Nanobody swaps against a thioredoxin domain-containing protein

The target is a thioredoxin domain-containing protein from Pseudomonadota, possibly one domain of a longer chain.

Target sequence: MKIATTLKEIEQHINENPFALLLIKAPNCGVCTAVAQQLEALLPTYPTLSAMQANIADIPEMASYFHALTAPVVLIFYEQKEVERFARFVPLQELKVRLDFWQNLHA

The site spans strand residues Tyr78, Lys81, Glu82, Val83 and Glu84, the loop residue Glu79, and a helical face bearing Glu94, Val97, Arg98, Phe101, Trp102, Asn104 and Leu105. The binder is a nanobody of 117 residues.

Starting sequence: QVQLQESGGGLVQPGGSLRLSCAASGSIISDYRVGWYRQAPGKQREPVAISPSEDLSFYAEPVKGRFTISRDNAQNKVYLQMNSLKPEDTAVYYCWLFDKSTSVESWGQGTQVTVSS

Predicted complex (target, then binder):
Amino acid sequence: MKIATTLKEIEQHINENPFALLLIKAPNCGVCTAVAQQLEALLPTYPTLSAMQANIADIPEMASYFHALTAPVVLIFYEQKEVERFARFVPLQELKVRLDFWQNLHA
Amino acid sequence: QVQLQESGGGLVQPGGSLRLSCAASGSIISDYRVGWYRQAPGKQREPVAISPSEDLSFYAEPVKGRFTISRDNAQNKVYLQMNSLKPEDTAVYYCWLFDKSTSVESWGQGTQVTVSS
């Protein structure tokens, strides 16, 4: 999963990929680490999904830009629009249901 | 529980048009994601058009530019306008609602669309 260090990288990722995911992390966040590992394990199931992660410490403007008030936040974009949002507690089964939904539309 | 009733299916020649309608009861569609799926014989049910909110619509590649999903919140209905129909569009079409808060799906009984000369 690619790591973004600028907001511009995130914007390019969303704009260039019809099916995109962004994981917003914070420093010293065990839940963020666990969610990142779960996402890495899921990505091979979703070959058309382009995933990126970023830490709020590296890109503080993400908080206002995405209205990301907690960590972790998982955002899913389809055709450049935010279509899914999970914050604080990211239930893996629900995330899979949402990813399956959008992948089936793209297929 | 939401109940869904599709109508507007039928037999049409290639290049023709149909408008599918889905009447919802038991809930207000503005609170839901809405969509249309289809299932051709011997194939899995697949998404055709999805509207996660009133201002967003997404389409499967084979139908982009030909099909349009829309809502009528006042009549609590979902529509699928199907233009430039092709034989490969032949399927049973299902109305679909999704309650994001409960993750509960609701399906109609389906309406047959047949595109044949």
């Amino acid at each position: 999963m690619k790591i973004a260090t600028t907001l511009k990288e995130i914007e390019q990722h969303i704009n260039e990929n019809p099916f995109a995911l962004l994981l917003i992390k914070a420093p010293n966040c065990g839940v963020c680490t666990a969610v990142a590992q779960q996402l890495e394990a899921l990505l091979p199931t979703y070959p058309t999904l382009s995933a990126m992660q970023a830490n709020i410490a590296d890109i503080p403007e993400m908080a206002s830009y995405f209205h990301a008030l907690t960590a972790p936040v998982v955002l899913i974009f389809y055709e450049q629009k935010e279509v899914e949002r999970f914050a604080r507690f990211v239930p893996l089964q629900e995330l899979k249901v949402r990813l399956d939904f959008w992948q089936n539309l793209h297929a | 529980q939401v109940q869904l009733q599709e109508s507007g299916g039928g037999l049409v020649q290639p290049g023709g048009s149909l408008r599918l309608s889905c009447a919802a009861s038991g809930s207000i569609i503005s609170d839901y994601r809405v969509g249309w799926y289809r299932q051709a014989p011997g194939k899995q049910r697949e998404p055709v058009a999805i509207s996660p909110s009133e201002d967003l619509s997404f389409y499967a590649e084979p139908v982009k530019g030909r099909f349009t999903i829309s809502r009528d919140n006042a009549q609590n209905k979902v529509y699928l306008q199907m233009n430039s129909l092709k034989p490969e569009d032949t399927a049973v079409y299902y109305c679909w609602l999704f309650d994001k808060s409960t993750s509960v799906e609701s399906w109609g009984q389906g309406t047959q669309v047949t595109v044949s000369s």

Numbering is sequential along each chain and follows no antibody scheme. All structures and binding effects here are computed, not measured. Every swap is made in the binder, and each trial is compared with the template, the best design so far.

Trial 1 swaps leucine 56 to valine in CDR2, where the leucine packs against the target's Lys81. Predicted binding is weaker. The variant has no dependable pose, so its contacts are unknown, but valine may be too short to lie along the lysine's hydrocarbon stem.

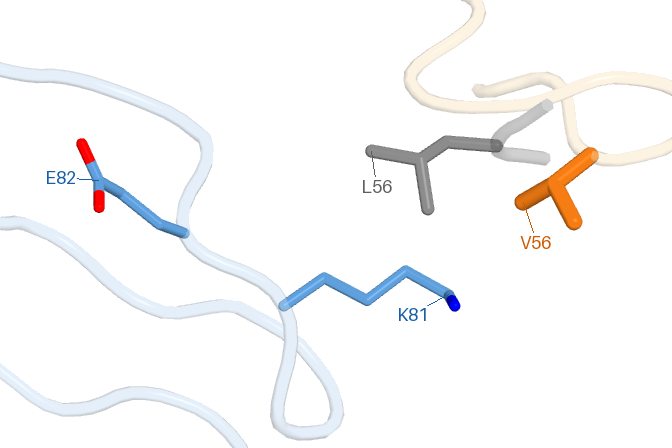
Leucine 56 to valine, with the old side chain gray, the new one orange and the target's Lys81 and Glu82 blue. In every panel, a dashed line is a polar contact in that particular model; only those that persist from model to model count as bonds in the text.

Trial 2 changes phenylalanine 98 to arginine in CDR3. The phenylalanine makes no consistent contact with the target. The swap is expected to hurt, and the complex cannot be placed reliably. A positive charge near the target's own Arg98 could be unwelcome, or the loop may need a hydrophobic residue here.

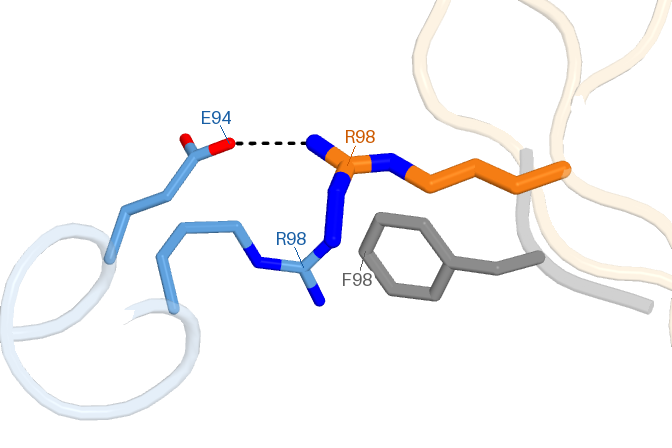
Phenylalanine 98 to arginine, shown with the target's Glu94 and Arg98.

Trial 3 combines tyrosine 59 to serine in CDR2 with phenylalanine 98 to leucine and threonine 102 to asparagine in CDR3. The tyrosine grazes the target's Leu105, and the other two have no lasting target contact. This design ranks higher, and all three swaps enter the template. Ser59 still only grazes Leu105, and the CDR3 pair still makes no consistent contact. The contacts do not explain the gain, and no single swap can be credited.

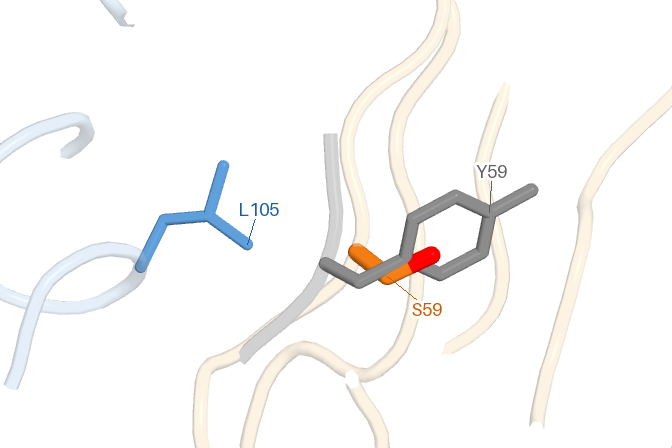
Tyrosine 59 to serine, beside the target's Leu105.

Trial 4 takes arginine 33 to asparagine in CDR1. The arginine forms a salt bridge with the target's Glu84 but sits near the like charge of its Arg98. The calculation disfavors the swap. Asn33 only brushes Arg98, although the binder's Ser103 gains a hydrogen bond to the target's Glu94. Losing the Glu84 interaction probably costs more than removing the repulsion saves.

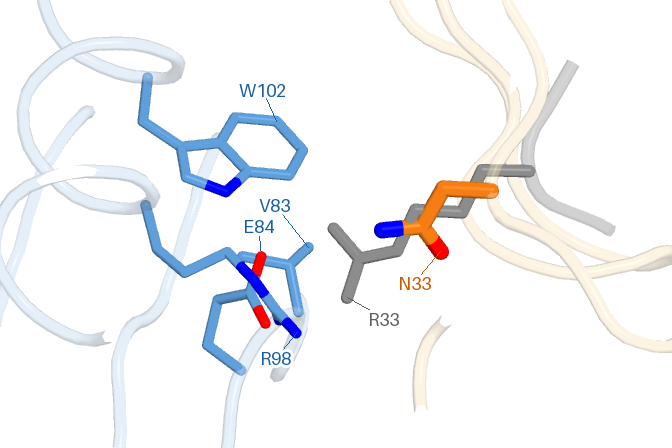
Arginine 33 to asparagine, among the target's Val83, Glu84, Arg98 and Trp102.

Trial 5 swaps proline 52 to valine in CDR2, at a position that rests on the target's Trp102. Predicted binding is much stronger, and this design becomes the template. Val52 keeps the Trp102 contact. Elsewhere, the binder's Tyr37 and Pro47 now pack against the target's Phe101, and its Ala60 against Leu105. Valine stays small and hydrophobic while lifting proline's backbone constraint, which may let the nanobody settle more closely on the helix.

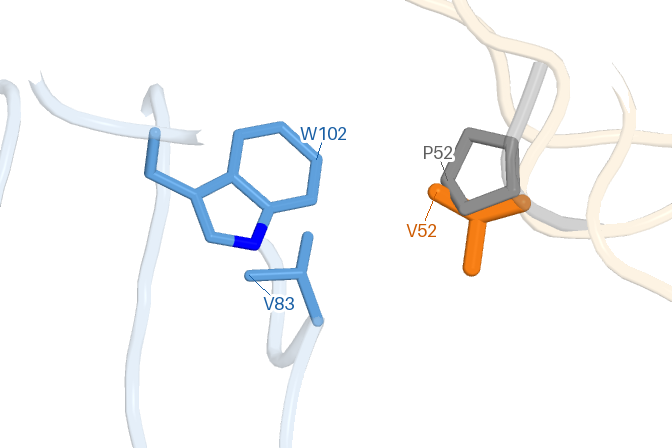
Proline 52 to valine, with the target's Val83 and Trp102.

Trial 6 changes phenylalanine 58 to serine. This CDR2 ring contacts the target's Tyr78, Glu79, Lys81, Val83 and Trp102. The variant ranks far lower and yields no trustworthy pose. The ring links the strand region to the helix, and a small polar side chain presumably leaves that space unfilled.

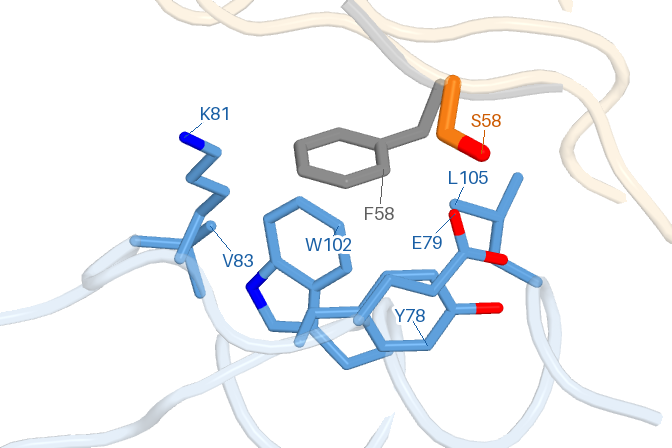
Phenylalanine 58 to serine, overlaid on the template's pose with the target's Tyr78, Glu79, Lys81, Val83, Trp102 and Leu105.

Trial 7 brings together leucine 56 to tyrosine and, in CDR3, lysine 100 to glycine and serine 103 to arginine. The leucine packs on the target's Lys81, the lysine skims its Arg98, and the serine lies against Glu94 while hydrogen bonding to Arg98. The set is expected to hurt a great deal. Tyr56 still meets Lys81, Gly100 makes a backbone hydrogen bond to Arg98, and Arg103 forms a salt bridge with Glu94. The binder's Arg33 no longer sits near Arg98, but its Pro47 loses the target's Phe101. Attractive new polar contacts may not offset poorer packing, though the swaps cannot be judged separately.

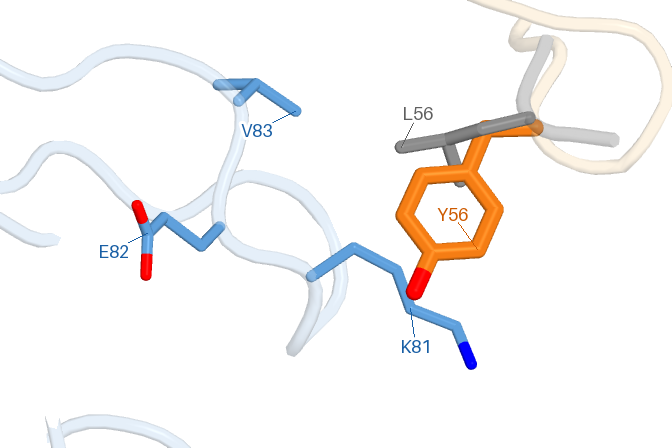
Leucine 56 to tyrosine, next to the target's Lys81, Glu82 and Val83.

Trial 8 swaps arginine 33 to tryptophan. In this template, the arginine hydrogen bonds to the backbone of the target's Val83, pairs with Glu84 and lies near Arg98. The swap is strongly disfavored by the calculation. Trp33 packs against Glu84, Phe101 and Trp102, while the binder's Lys100 takes over both the salt bridge and the proximity to Arg98. The binder also loses its Pro47 contact with Phe101 and its Ser103 packing on Glu94. The bulky ring probably disturbs the fit while giving up arginine's polar bonds.

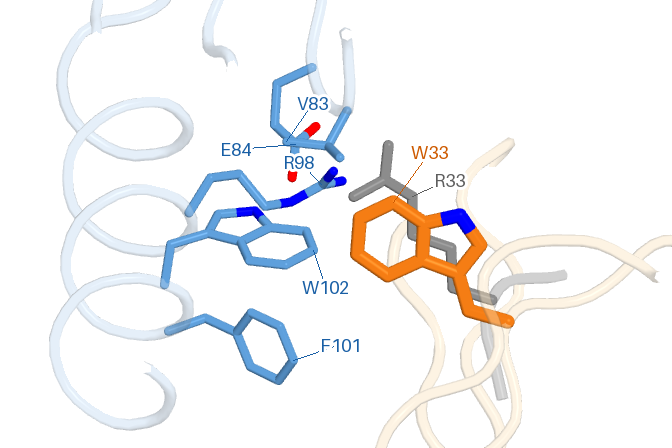
Arginine 33 to tryptophan, with the target's Val83, Glu84, Arg98, Phe101 and Trp102.

Trial 9 changes phenylalanine 58 to valine, replacing the ring that lies among the target's Tyr78, Glu79, Lys81, Val83 and Trp102. Predicted binding is far weaker, with no reliable placement of the binder. Taken with the serine result, this suggests that hydrophobicity alone is not enough and that the position needs a broad side chain.

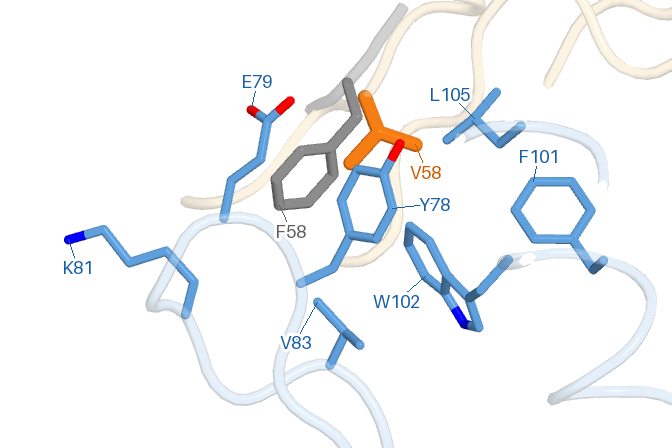
Phenylalanine 58 to valine, superposed on the template's pose amid the target's Tyr78, Lys81, Val83, Phe101 and Trp102.

Trial 10 takes leucine 56 to tryptophan, again at the contact with the target's Lys81. The design ranks lower. Trp56 keeps that contact but finds no other partner, and the binder's Ser103 stops packing on the target's Glu94. The extra bulk may shift the binder without burying anything useful.

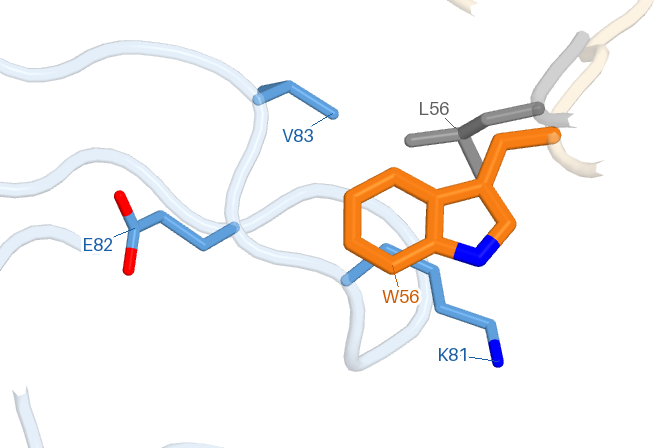
Leucine 56 to tryptophan, near the target's Lys81, Glu82 and Val83.

Trial 11 swaps isoleucine 50 to asparagine in CDR2, where the isoleucine sits against the target's Phe101 and Trp102. This is expected to hurt badly. Asn50 retains only Phe101. The binder's Pro47 loses Phe101, and the target's Leu105 loses both its packing with Ala60 and a backbone hydrogen bond with Glu61. A polar amide is probably a poor match for this aromatic surface.

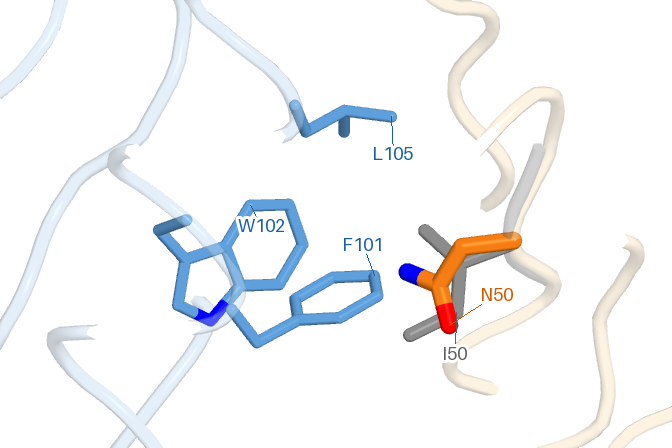
Isoleucine 50 to asparagine, facing the target's Phe101, Trp102 and Leu105.

Trial 12 changes isoleucine 50 to serine, at the same contact with the target's Phe101 and Trp102. The calculation strongly disfavors it. Ser50 also reaches only Phe101, this time without the losses elsewhere. Both polar replacements give up Trp102, which suggests that hydrophobic contact with both rings matters.

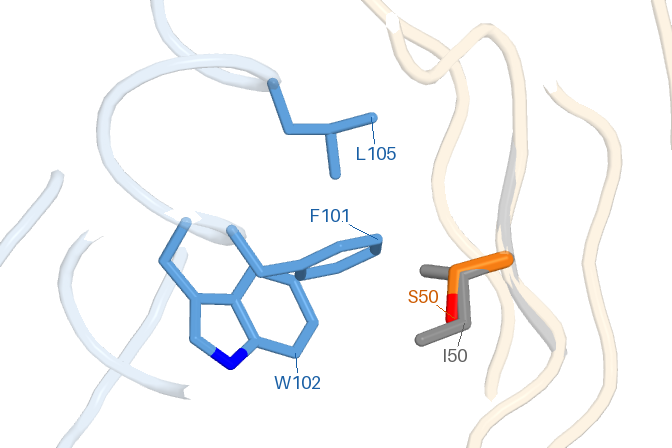
Isoleucine 50 to serine, with the target's Phe101, Trp102 and Leu105.

Trial 13 combines isoleucine 50 to phenylalanine, serine 59 to glutamate and serine 103 to phenylalanine. On the target, the isoleucine contacts Phe101 and Trp102, the first serine brushes Leu105, and the second engages Glu94 and Arg98. The combination ranks much lower, and its pose is uncertain. Crowding by either ring or the added charge could be responsible.

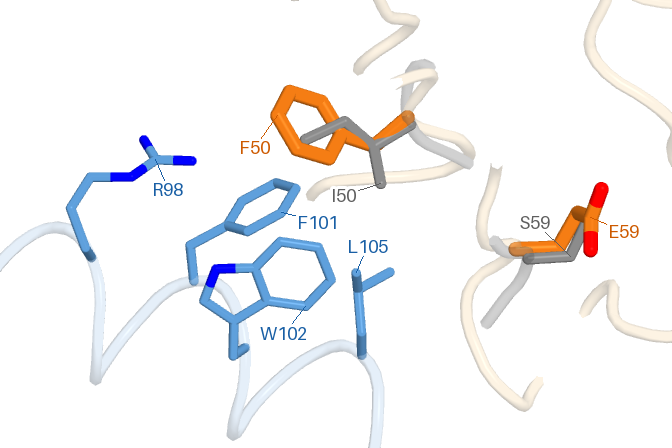
Isoleucine 50 to phenylalanine and serine 59 to glutamate, with the target's Arg98, Phe101, Trp102 and Leu105.

Trial 14 groups valine 52 to arginine, leucine 56 to valine and serine 59 to glutamate. The old residues meet the target's Trp102, Lys81 and, faintly, Leu105, respectively. Predicted binding is much weaker, and no convincing complex emerges. Valine at 56 was already unfavorable alone in an earlier template. A long charged residue in the hydrophobic contact at 52 may add to the loss, but its share is unknown.

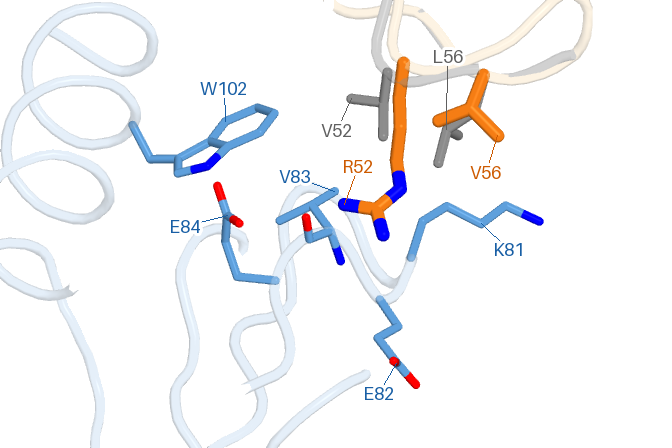
Valine 52 to arginine and leucine 56 to valine, laid over the template's pose with the target's Lys81, Val83, Glu84 and Trp102.

Trial 15 swaps leucine 56 to threonine, changing the side chain that lies along the target's Lys81. The swap is expected to hurt. Thr56 hardly reaches the lysine. Since valine and tryptophan also rank lower, leucine seems to offer enough length without excess bulk.

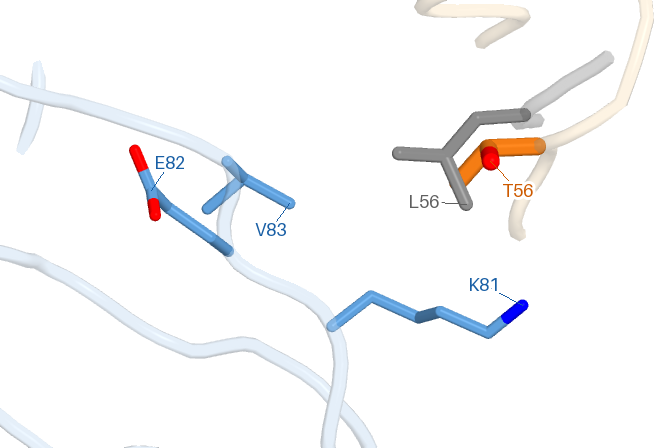
Leucine 56 to threonine, beside the target's Lys81, Glu82 and Val83.

Trial 16 takes serine 59 to arginine, where the serine makes glancing contact with the target's Leu105. The variant ranks lower. Arg59 touches Leu105 just as lightly, while the binder's Ala60 and Glu61 lose their packing and backbone hydrogen bond to it. The arginine may unsettle this stretch while offering nothing in return.

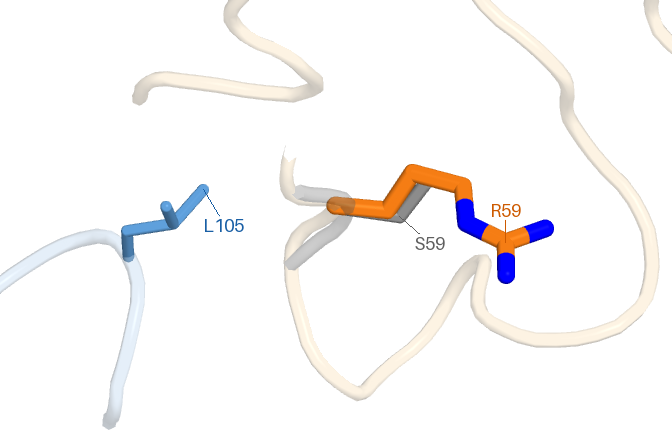
Serine 59 to arginine, next to the target's Leu105.

Trial 17 changes asparagine 102 to histidine in CDR3, where the asparagine skims the target's Glu94. Predicted binding is essentially unchanged, and the template keeps asparagine. His102 makes the same faint contact, although the binder's Ser103 no longer packs on Glu94. The position is probably too peripheral to discriminate between these side chains.

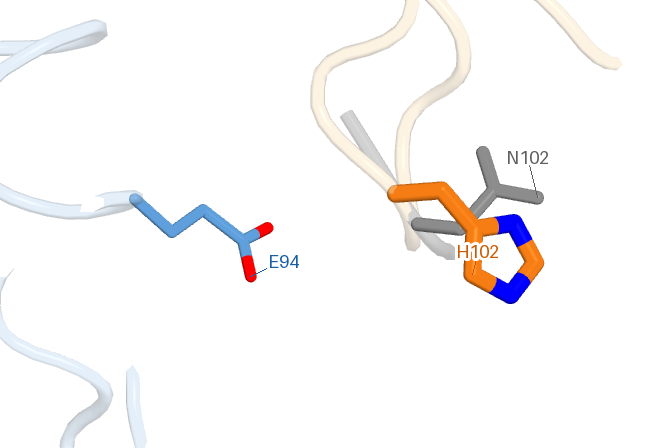
Asparagine 102 to histidine, near the target's Glu94.

Trial 18 combines leucine 56 to phenylalanine, tryptophan 96 to tyrosine and serine 103 to aspartate. The leucine packs on the target's Lys81, the CDR3 tryptophan has no consistent contact in this template, and the serine meets Glu94 and Arg98. The calculation disfavors the set by a wide margin. Phe56 keeps Lys81 and Tyr96 grazes the target's Phe101, but Asp103 makes no lasting contact and the binder's Pro47 loses Phe101. Repulsion between the aspartate and Glu94 is one possible cause, though nothing isolates it.

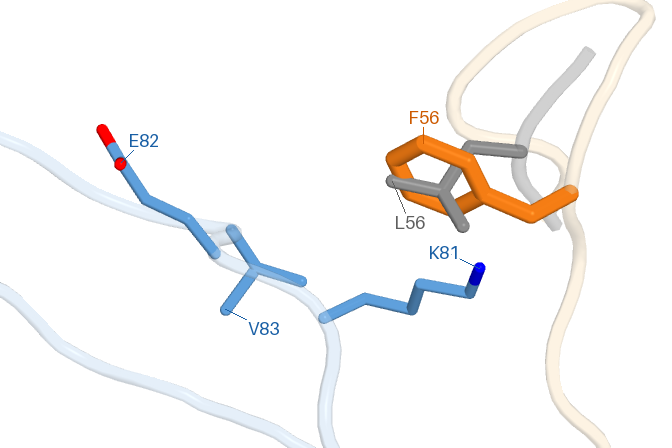
Leucine 56 to phenylalanine, with the target's Lys81, Glu82 and Val83.

Trial 19 swaps arginine 33 to histidine. The arginine bonds to the backbone of the target's Val83 and forms a salt bridge with Glu84, close to the positive Arg98. The swap is expected to help and enters the template. His33 hydrogen bonds to Glu84 and packs against it, while the binder's Val52 gains the target's Val83 and its Ser103 gains Val97. The binder's Ala60 and Glu61 release Leu105, and Glu61 leaves the like charge of the target's Glu79. A compact, probably neutral ring seems to keep a bond to Glu84 without repelling Arg98, where asparagine misses the glutamate and tryptophan only packs against it.

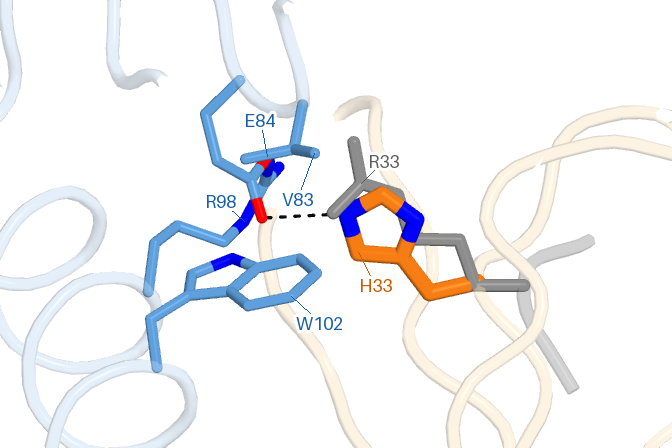
Arginine 33 to histidine, among the target's Val83, Glu84, Arg98 and Trp102.

The design from trial 19 is the best overall. It ranks far higher than the start, and its interface is predicted with confidence. It carries arginine 33 to histidine, proline 52 to valine, tyrosine 59 to serine, phenylalanine 98 to leucine and threonine 102 to asparagine.

Final sequence: QVQLQESGGGLVQPGGSLRLSCAASGSIISDYHVGWYRQAPGKQREPVAISVSEDLSFSAEPVKGRFTISRDNAQNKVYLQMNSLKPEDTAVYYCWLLDKSNSVESWGQGTQVTVSS

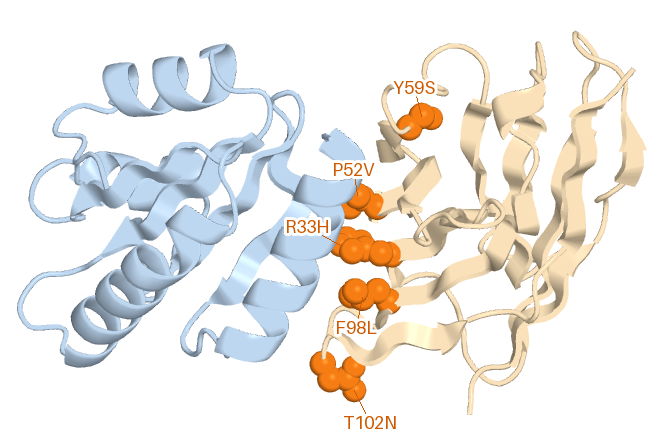
The whole final complex, with the target pale blue, the binder pale orange and side chains that differ from the start as orange spheres.

The predictions favor a binder that covers the target's Phe101 and Trp102 with well-fitted hydrophobic side chains. Isoleucine at 50 spans both rings, and valine at 52 meets Trp102 and Val83. Trp96 and the framework residues Tyr37 and Pro47 add packing on Phe101. Position 58 favors phenylalanine, broad enough to link the target's strands to its helix, and position 56 favors leucine along its Lys81.

Around this core, the predictions favor histidine at 33 to bond with the target's Glu84. In the final model, the binder's Ser103 hydrogen bonds to the target's Glu94 and Arg98, its Leu98 and the backbone of Lys100 also meet Arg98, and its Lys64 pairs with Glu79, though none of these binder residues has its contribution isolated. The calculation argues against small replacements at 58, polar residues at 50, shorter or much bulkier residues at 56, asparagine or tryptophan at 33, and arginine at 59 or 98. Across these trials, a close hydrophobic fit appears to count for more than added bulk or added charge.